Interviewer: The target is an HTH luxR-type domain-containing protein from Bacteroidota.

Target sequence: MDNLNSHIIDQINSKKTEGYKYLYDNFYASLCNFSANFFEYKEDAEDIVQDVFIRIWKSNSTFESLKALTSFLYLSVKNGSLNATRNRPKWSGNDVFDDEDFLNLKLDEKTIEQLLIEEEFYRQIYVTINKLSQERKEVILLSMGGYTNKEIADKTGVSVNTVKTLKLKAYRLLRDTLEPSALAFLLSLMN

Starting binder: MSKEKEEEEIIFLALFLLDPKEFEELYKKVKEKVKKGGKGSRRARRLLRIIEKFERRQRRNEEE

Here is the predicted structure of the unmutated complex.
């Protein structure tokens, strides 16, 4: 049951401080990381994200679910970022590059859709890991860093069997939480 | 922290979450993409190297 999610959506729809804090705590960093793909300077991305949050706060917009909110946030940041790059000079000495230079980035590297998928997948991982106890969090972060179970046990001071148990519990929570699936995410990296 | 390193860590986590059927499906599709070539084949080769690194680490964990 998603009673917490319903509560948060109500807080956001009612423009309450708790709802606004939730937006920053859960989305700000990820949206900025996504937007930064379009700019030379991080500050430009922060401005885009701030404008989107202010627009939600000052508008009559409401959302039916966290999924709807998430889609709205990424779409709004994408559109704001693309609009900002189109309306300002490029970084070369020749004033302005057209949108063709930006589209060539898509053809040679990740698409905008792929960037969205990756950043949302990372956001869900980060949010889920931060819900773990400090002990479980430390173990999963070391595992992601490539350490063996024995190395993790040595670093954390618990037994190898304890490391295995902590990893299993963390991985079960992640599997239950992540959308799209890990398989879908991995397949998207080849597009 | 480098973006490439962070991506590799996320990929390792995603690989660990796969069940055996999902892993086999991924591996088959990655190898086919590498063999076929074209758009995305460079990314597929990178992913294949990460998958092989992941498998070596899992064998080390079993031995320990």
């Amino acid at each position: 049951m998603d009673n917490l999610n319903s509560h948060i959506i109500d807080q956001i729809n009612s423009k309450k401080t708790e709802g606004y804090k939730y937006l920053y705590d859960n989305f700000y960093a990820s949206l900025c990381n996504f937007s930064a793909n379009f700019f030379e300077y991080k500050e430009d991305a922060e401005d885009i994200v701030q404008d989107v949050f202010i627009r939600i706060w000052k508008s009559n917009s409401t959302f039916e679910s966290l999924k709807a909110l998430t889609s709205f946030l990424y779409l709004s940041v994408k559109n704001g970022s693309l609009n900002a790059t189109r309306n300002r000079p490029k970084w070369s000495g020749n004033d302005v590059f057209d949108d063709e230079d930006f589209l060539n980035l898509k053809l040679d590297e990740k698409t905008i859709e792929q960037l969205l998928i990756e950043e949302e997948f990372y956001r869900q991982i980060y949010v889920t890991i931060n819900k773990l106890s400090q002990e479980r969090k430390e173990v999963i972060l070391l595992s992601m860093g490539g350490y063996t179970n024995k190395e993790i046990a040595d670093k954390t001071g618990v037994s190898v069997n304890t490391v295995k148990t902590l990893k299993l519990k963390a991985y079960r929570l992640l599997r239950d939480t992540l959308e799209p699936s890990a398989l879908a995410f991995l397949l998207s990296l080849m597009n | 922290m480098s973006k490439e390193k962070e991506e590799e860590e996320i990929i390792f986590l995603a690989l660990f979450l796969l069940d055996p059927k999902e892993f086999e499906e991924l591996y088959k599709k990655v190898k086919e993409k590498v063999k076929k070539g074209g758009k995305g084949s460079r990314r597929a080769r990178r992913l294949l190297r990460i998958i092989e690194k992941f498998e070596r680490r899992q064998r080390r964990n079993e031995e320990e």

All structures and binding effects here are computed predictions, not laboratory measurements.

Do the binder substitutions I10V, R43K and E64Q hurt or help?

Designer: Neither, by prediction, so the starting sequence remains the working design. V10 still sits against the target's aromatic F121, Y122 and F185, while K43 and Q64 keep hydrogen bonds to target N191 and T148. Similar chemistry seems to do similar work.

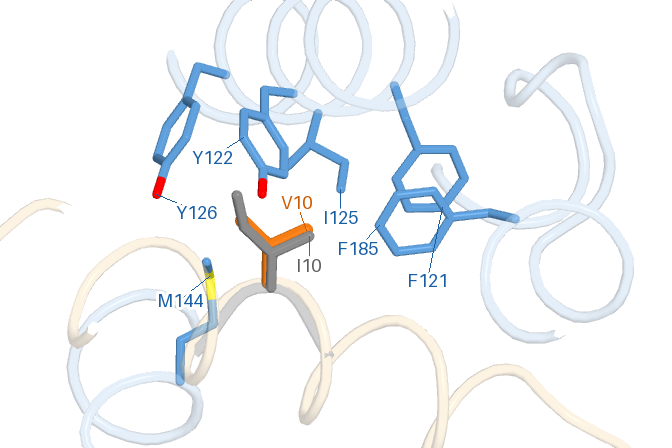
I10V near target F121, Y122 and F185, with the old side chain gray, the new one orange and target residues blue. Dashes in these pictures mark polar contacts in a single prediction; only those that persist from model to model count as bonds in the text.

Interviewer: Where does a variant with E25F, R57I and E64Q stand?

Designer: Ahead in predicted binding, and it becomes the working design. In binder helix 2, E25 only grazes target L183, whereas F25 covers L183 and L187. In helix 3, I57 gives up a hydrogen bond to target S143 and rests on G146 and T148, while Q64 loses its bond to T148. Added nonpolar contact may explain the gain, though no substitution is isolated.

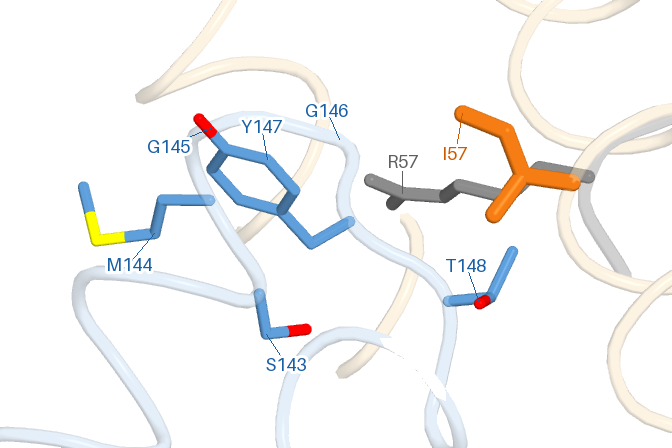
R57I beside target S143, G146 and T148.

Interviewer: With E7A, D19Y and R42N, does the binder become less sticky?

Designer: Yes, far less, the prediction says. E7A removes a salt bridge to target K110, and the other two replace residues at the fringe of the interface. The variant cannot be placed reliably, so the cause stays open.

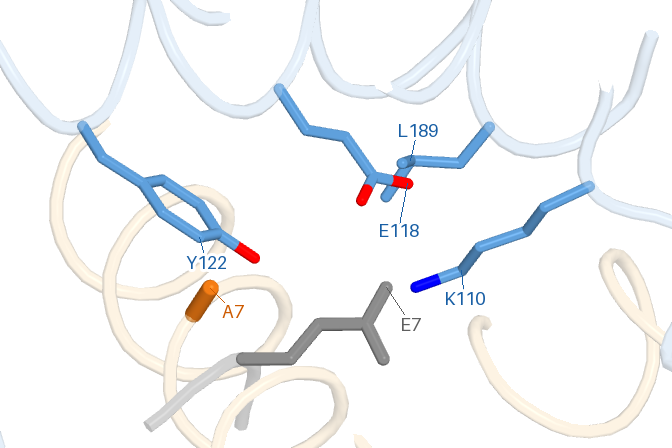
E7A overlaid on the earlier pose, near target K110 and E118.

Interviewer: Suppose I claim F16I, L17Q and A44V make a better binder. Do you agree?

Designer: I disagree; it is predicted to bind worse. I16 keeps target Y171 but loses K167, and V44 still meets target M190. At the end of helix 1, Q17 gains a hydrogen bond to target R175 but leaves Y171 and L174, which may prefer a nonpolar partner.

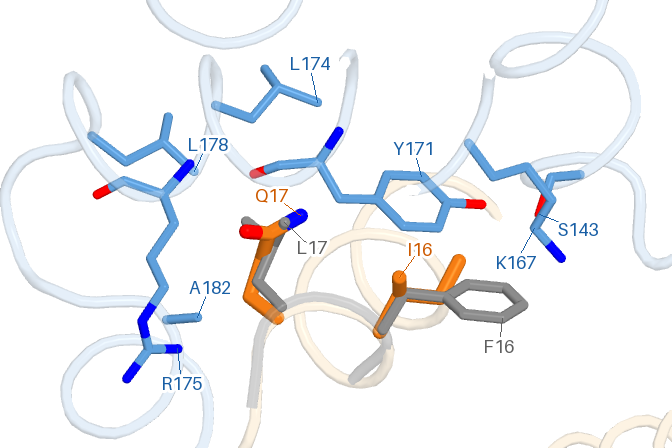
L17Q and F16I near target K167, Y171, L174 and R175.

Interviewer: Is a variant with R42H, I57K and N61S worth synthesizing for tighter binding?

Designer: No, it is expected to bind far worse. H42 has no lasting contact, K57 only skims target G146, and S61 loses asparagine's hydrogen bond to the target's N149 backbone. Helix 3 appears to lose its hold on this loop.

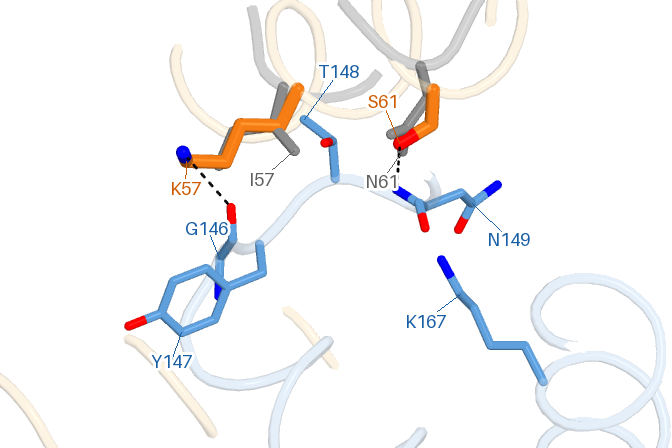
N61S and I57K beside target G146, T148 and N149.

Interviewer: Do E6A, F16M and V30A help or hurt?

Designer: Neither, as modelled, so they aren't kept. A6 drops a hydrogen bond to target Y126, M16 trades target K167 for S143 and M144 while keeping Y171, and A30 still reaches target M190. That hydrogen bond seems dispensable, or its loss is offset.

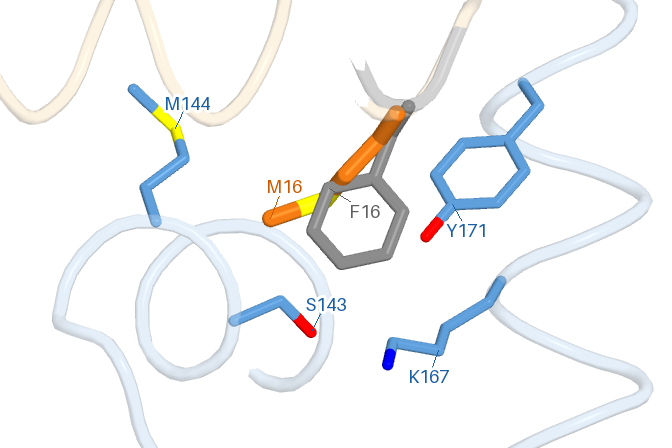
F16M among target S143, M144, K167 and Y171.

Interviewer: Where do L18Q, L47I and N61R leave us against the working design?

Designer: Far behind in the prediction, with no dependable placement. In the working design, L18 lies against target A182, L183 and L186, L47 meets target M190, and N61 bonds to target N149. A polar side chain on that greasy patch could be costly, as could replacing N61.

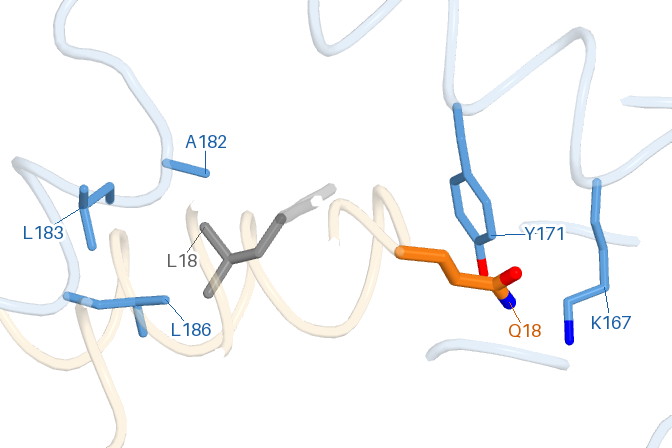
L18Q overlaid on the earlier pose, near target A182, L183 and L186.

Interviewer: Is the binder less sticky with I10Q and L47K?

Designer: Yes, predicted binding falls sharply. I10 nestles among target F121, Y122, I125, Y126 and F185, but Q10 retains only Y122. K47 moves from target M190 to L189. Both put polar groups against hydrophobic surface, a plausible reason for the drop.

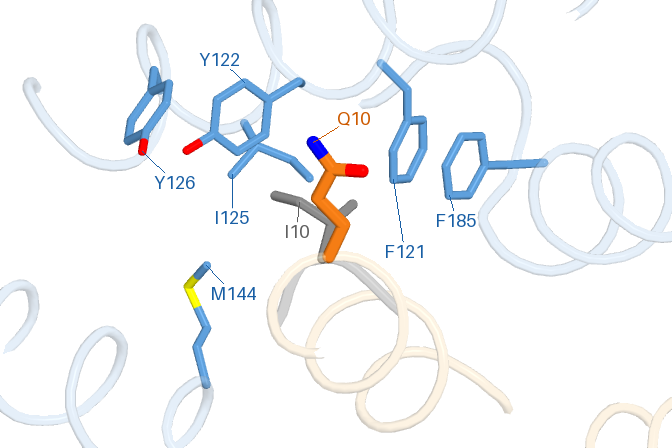
I10Q near target F121, Y122, I125 and F185.

Interviewer: Agree or disagree: F12I, K33G and R60L improve binding.

Designer: Disagree; computed binding is about equal, and the working design stays. I12 loses target G146, G33 loses target M190, and L60 gives up a salt bridge to target E151 while keeping T148. The lost contacts look secondary.

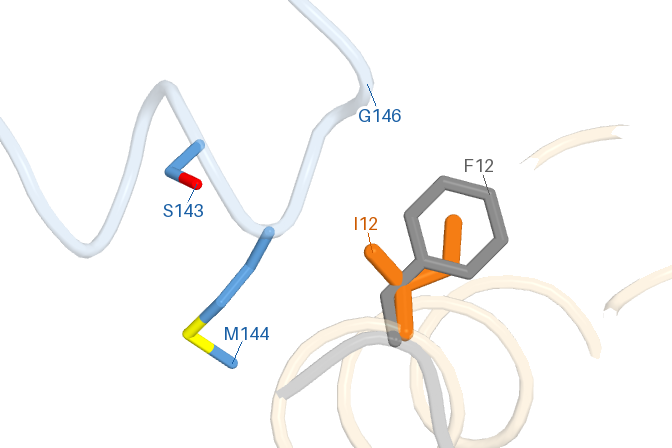
F12I beside target S143, M144 and G146.

Interviewer: Would I11V with N61H be worth making?

Designer: No, it is predicted to bind far worse. The shorter V11 keeps target L186 but loses L189, and H61 lacks the hydrogen bond to target N149. Every replacement of N61 accompanies a large drop, suggesting that asparagine fits specifically, though it never changes alone.

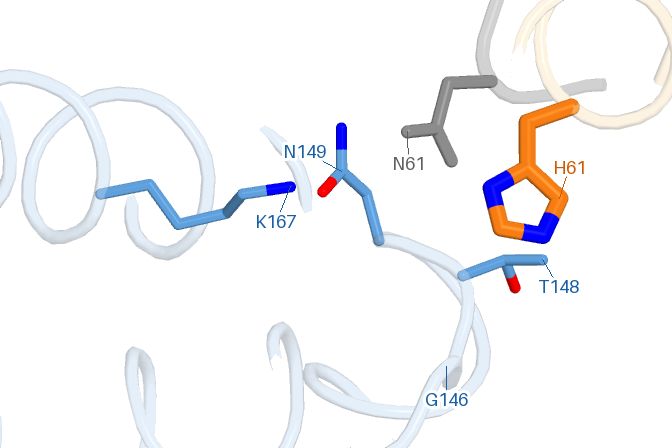
N61H near target T148 and N149.

Interviewer: Does pairing E7F with L17F hurt or help?

Designer: It hurts predicted binding badly. F7 exchanges the salt bridge to target K110 for contact with E118 and L189. F17 keeps target Y171 and L174 and swaps A182 for L178. Binder E9 and I10 also lose contacts, so helix 1 may sit less well, but neither substitution can be singled out.

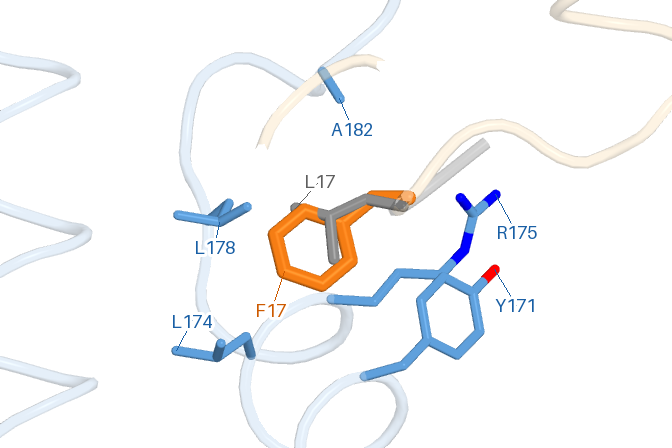
L17F among target Y171, L174, L178 and A182.

Interviewer: How do L17Y, D19Y and R42S compare with the working design?

Designer: They fall far behind, as modelled, and the binder adopts a different pose. Y17 retains only target Y171, Y19 brushes target R175 and L178, and S42 has no stable partner. With the whole binder moved, the contacts don't reveal the cause.

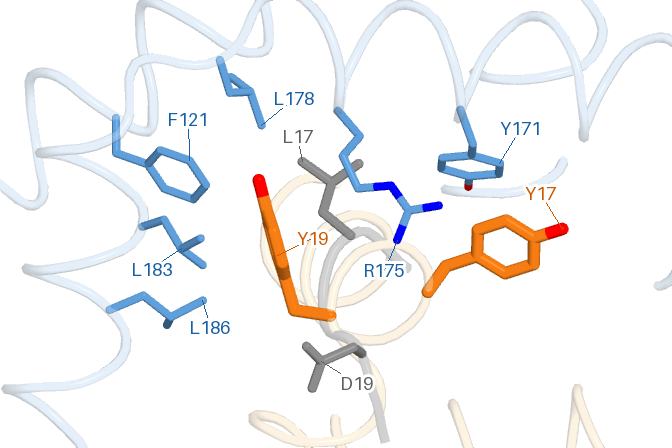
L17Y and D19Y near target Y171, R175 and L178, with the old binder overlaid on the new pose.

Interviewer: Do F16P, L17F and R42E make the binder less sticky?

Designer: No, it is predicted to be stickier, and this becomes the working design. P16 keeps target Y171, while F17 spreads across Y171, L174, R175, L178, E179 and A182. E42 makes no lasting contact. Since L17F also appears in the round with E7F, its value seems to depend on its company; proline may help seat the ring. Binder E7's salt bridge disappears here, so it is apparently not essential.

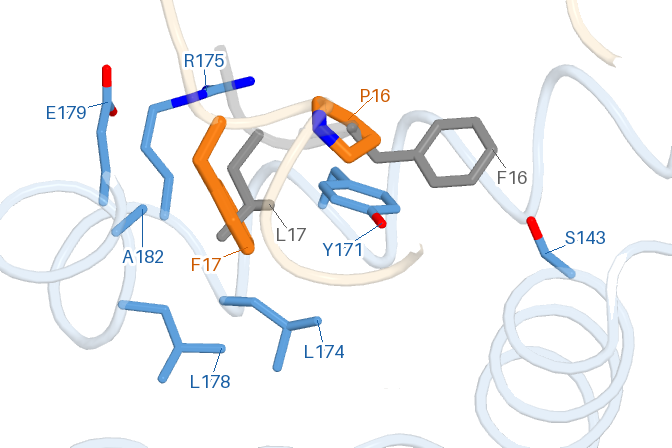
L17F and F16P near target Y171, R175, L178 and E179.

Interviewer: Say I claim K5E, F12M and R43K give a better binder.

Designer: I disagree; the prediction is about equal, so they aren't adopted. Position 5 has no steady partner either way, and M12 keeps target M144 but loses G146. K43 gives up a salt bridge to target E109 and bonds to the N191 backbone, near the like-charged K110.

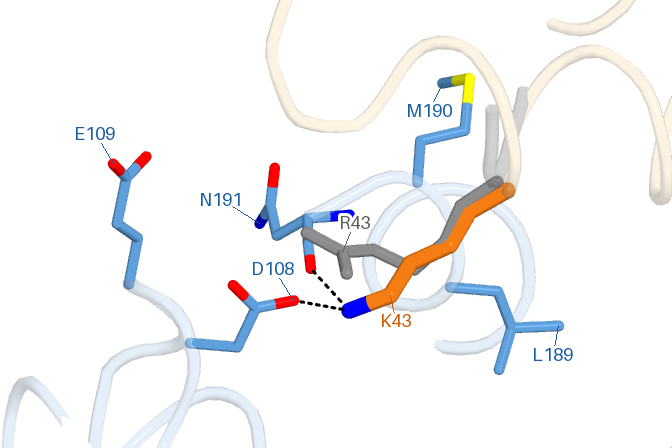
R43K near target E109, M190 and N191.

Interviewer: Should I synthesize I10K with F12Y for tighter binding?

Designer: No, expect far weaker binding. Y12 preserves contact with target M144 and G146, but K10 loses target F121, I125 and F185. As with glutamine, the likely problem is a polar group facing a hydrophobic cluster.

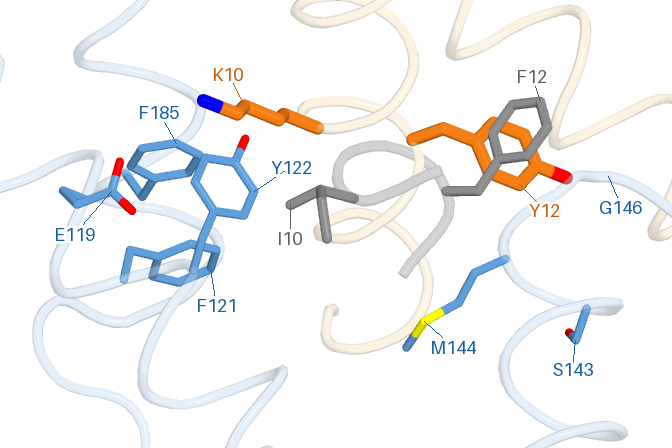
I10K and F12Y near target F121, Y122, M144 and F185.

Interviewer: Do G40R and R43K hurt or help?

Designer: They help predicted binding and join the working design. G40 hardly reaches the target, whereas R40 forms a salt bridge with target E109. K43 relinquishes E109 and lies against target M190 and N191. Earlier rounds containing R43K come out level, which hints at R40 or the pairing without isolating either.

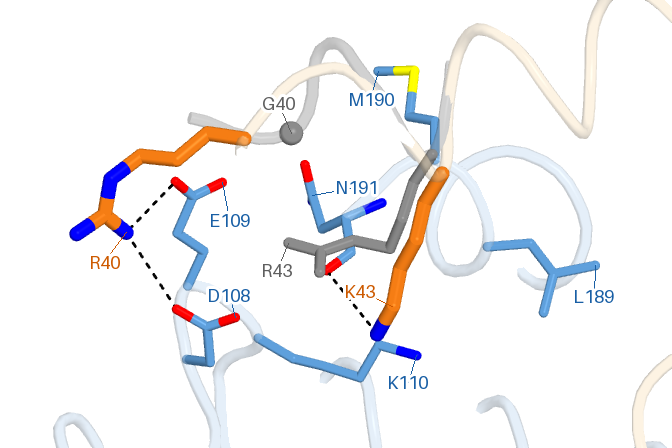
R43K and G40R near target E109, K110, M190 and N191.

Interviewer: Where does E22W with Q64D stand?

Designer: Far behind, by prediction. W22 meets target L183 just as glutamate does, and D64 remains peripheral. Binder A14, L18 and L26 lose hydrophobic contacts, but the substituted positions don't explain why.

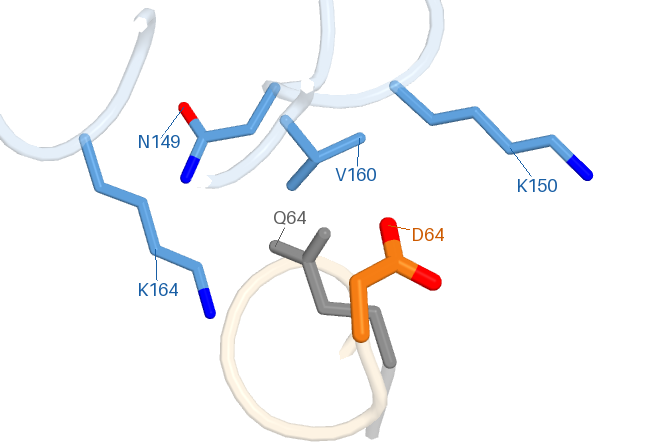
Q64D near target K150, V160 and K164.

Interviewer: With I10Y, L13R and K43P, is the binder less sticky?

Designer: Yes, much less in the prediction, and the pose shifts. Y10 leaves the aromatic cluster for target P180 and L183, R13 loses leucine's contacts with target I125, M144 and Y171, and P43 moves to target L187. Extra bulk and charge probably disrupt the fit of helix 1, and proline may disturb helix 3.

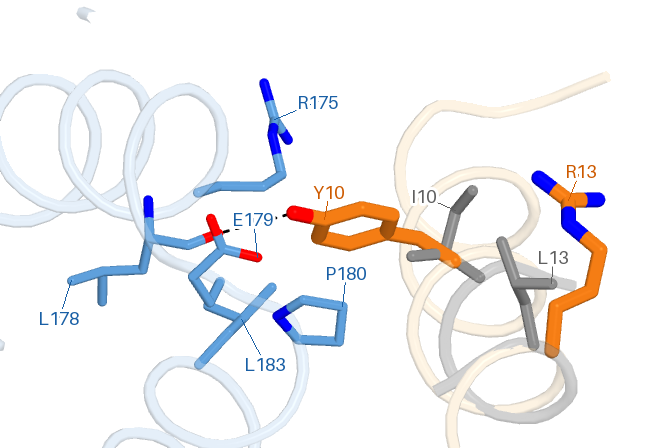
I10Y and L13R with target L178, P180 and L183, the old binder overlaid on the new pose.

Interviewer: Which design is best overall?

Designer: The one carrying F16P, L17F, E25F, G40R, R42E, R43K, R57I and E64Q. It is predicted to bind far better than the start, with a confidently modelled interface.

Final binder: MSKEKEEEEIIFLALPFLDPKEFEFLYKKVKEKVKKGGKRSEKARRLLRIIEKFERIQRRNEEQ

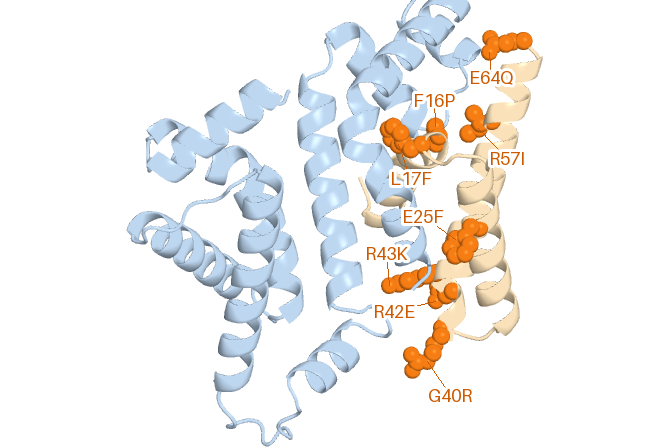
The final complex, with the target pale blue, the binder pale orange and side chains that differ from the start as orange spheres.

Interviewer: What does this target want from a binder?

Designer: The predictions favor a hydrophobic face on helix 1. That means a branched aliphatic residue at binder position 10 for target F121, Y122 and F185, leucine at 13 for target I125 and M144, and phenylalanine at 17, alongside P16, for the target surface from Y171 to A182. Binder I11, A14, L15, L18, F25, L26 and L47 extend that nonpolar cover over target L183, L186, L187, L189 and M190.

At the edges, they favor isoleucine at binder position 57 against target G146 and T148, asparagine at 61 for the target's N149 backbone, and arginine at 40 facing target E109. Binder positions 6, 12, 33 and 60 look more forgiving.

They argue against polar or charged residues at binder positions 10, 13, 17, 18 and 47, and against replacing N61 or, for unclear reasons, E7. Because the substitutions come in groups, each of these preferences remains an inference.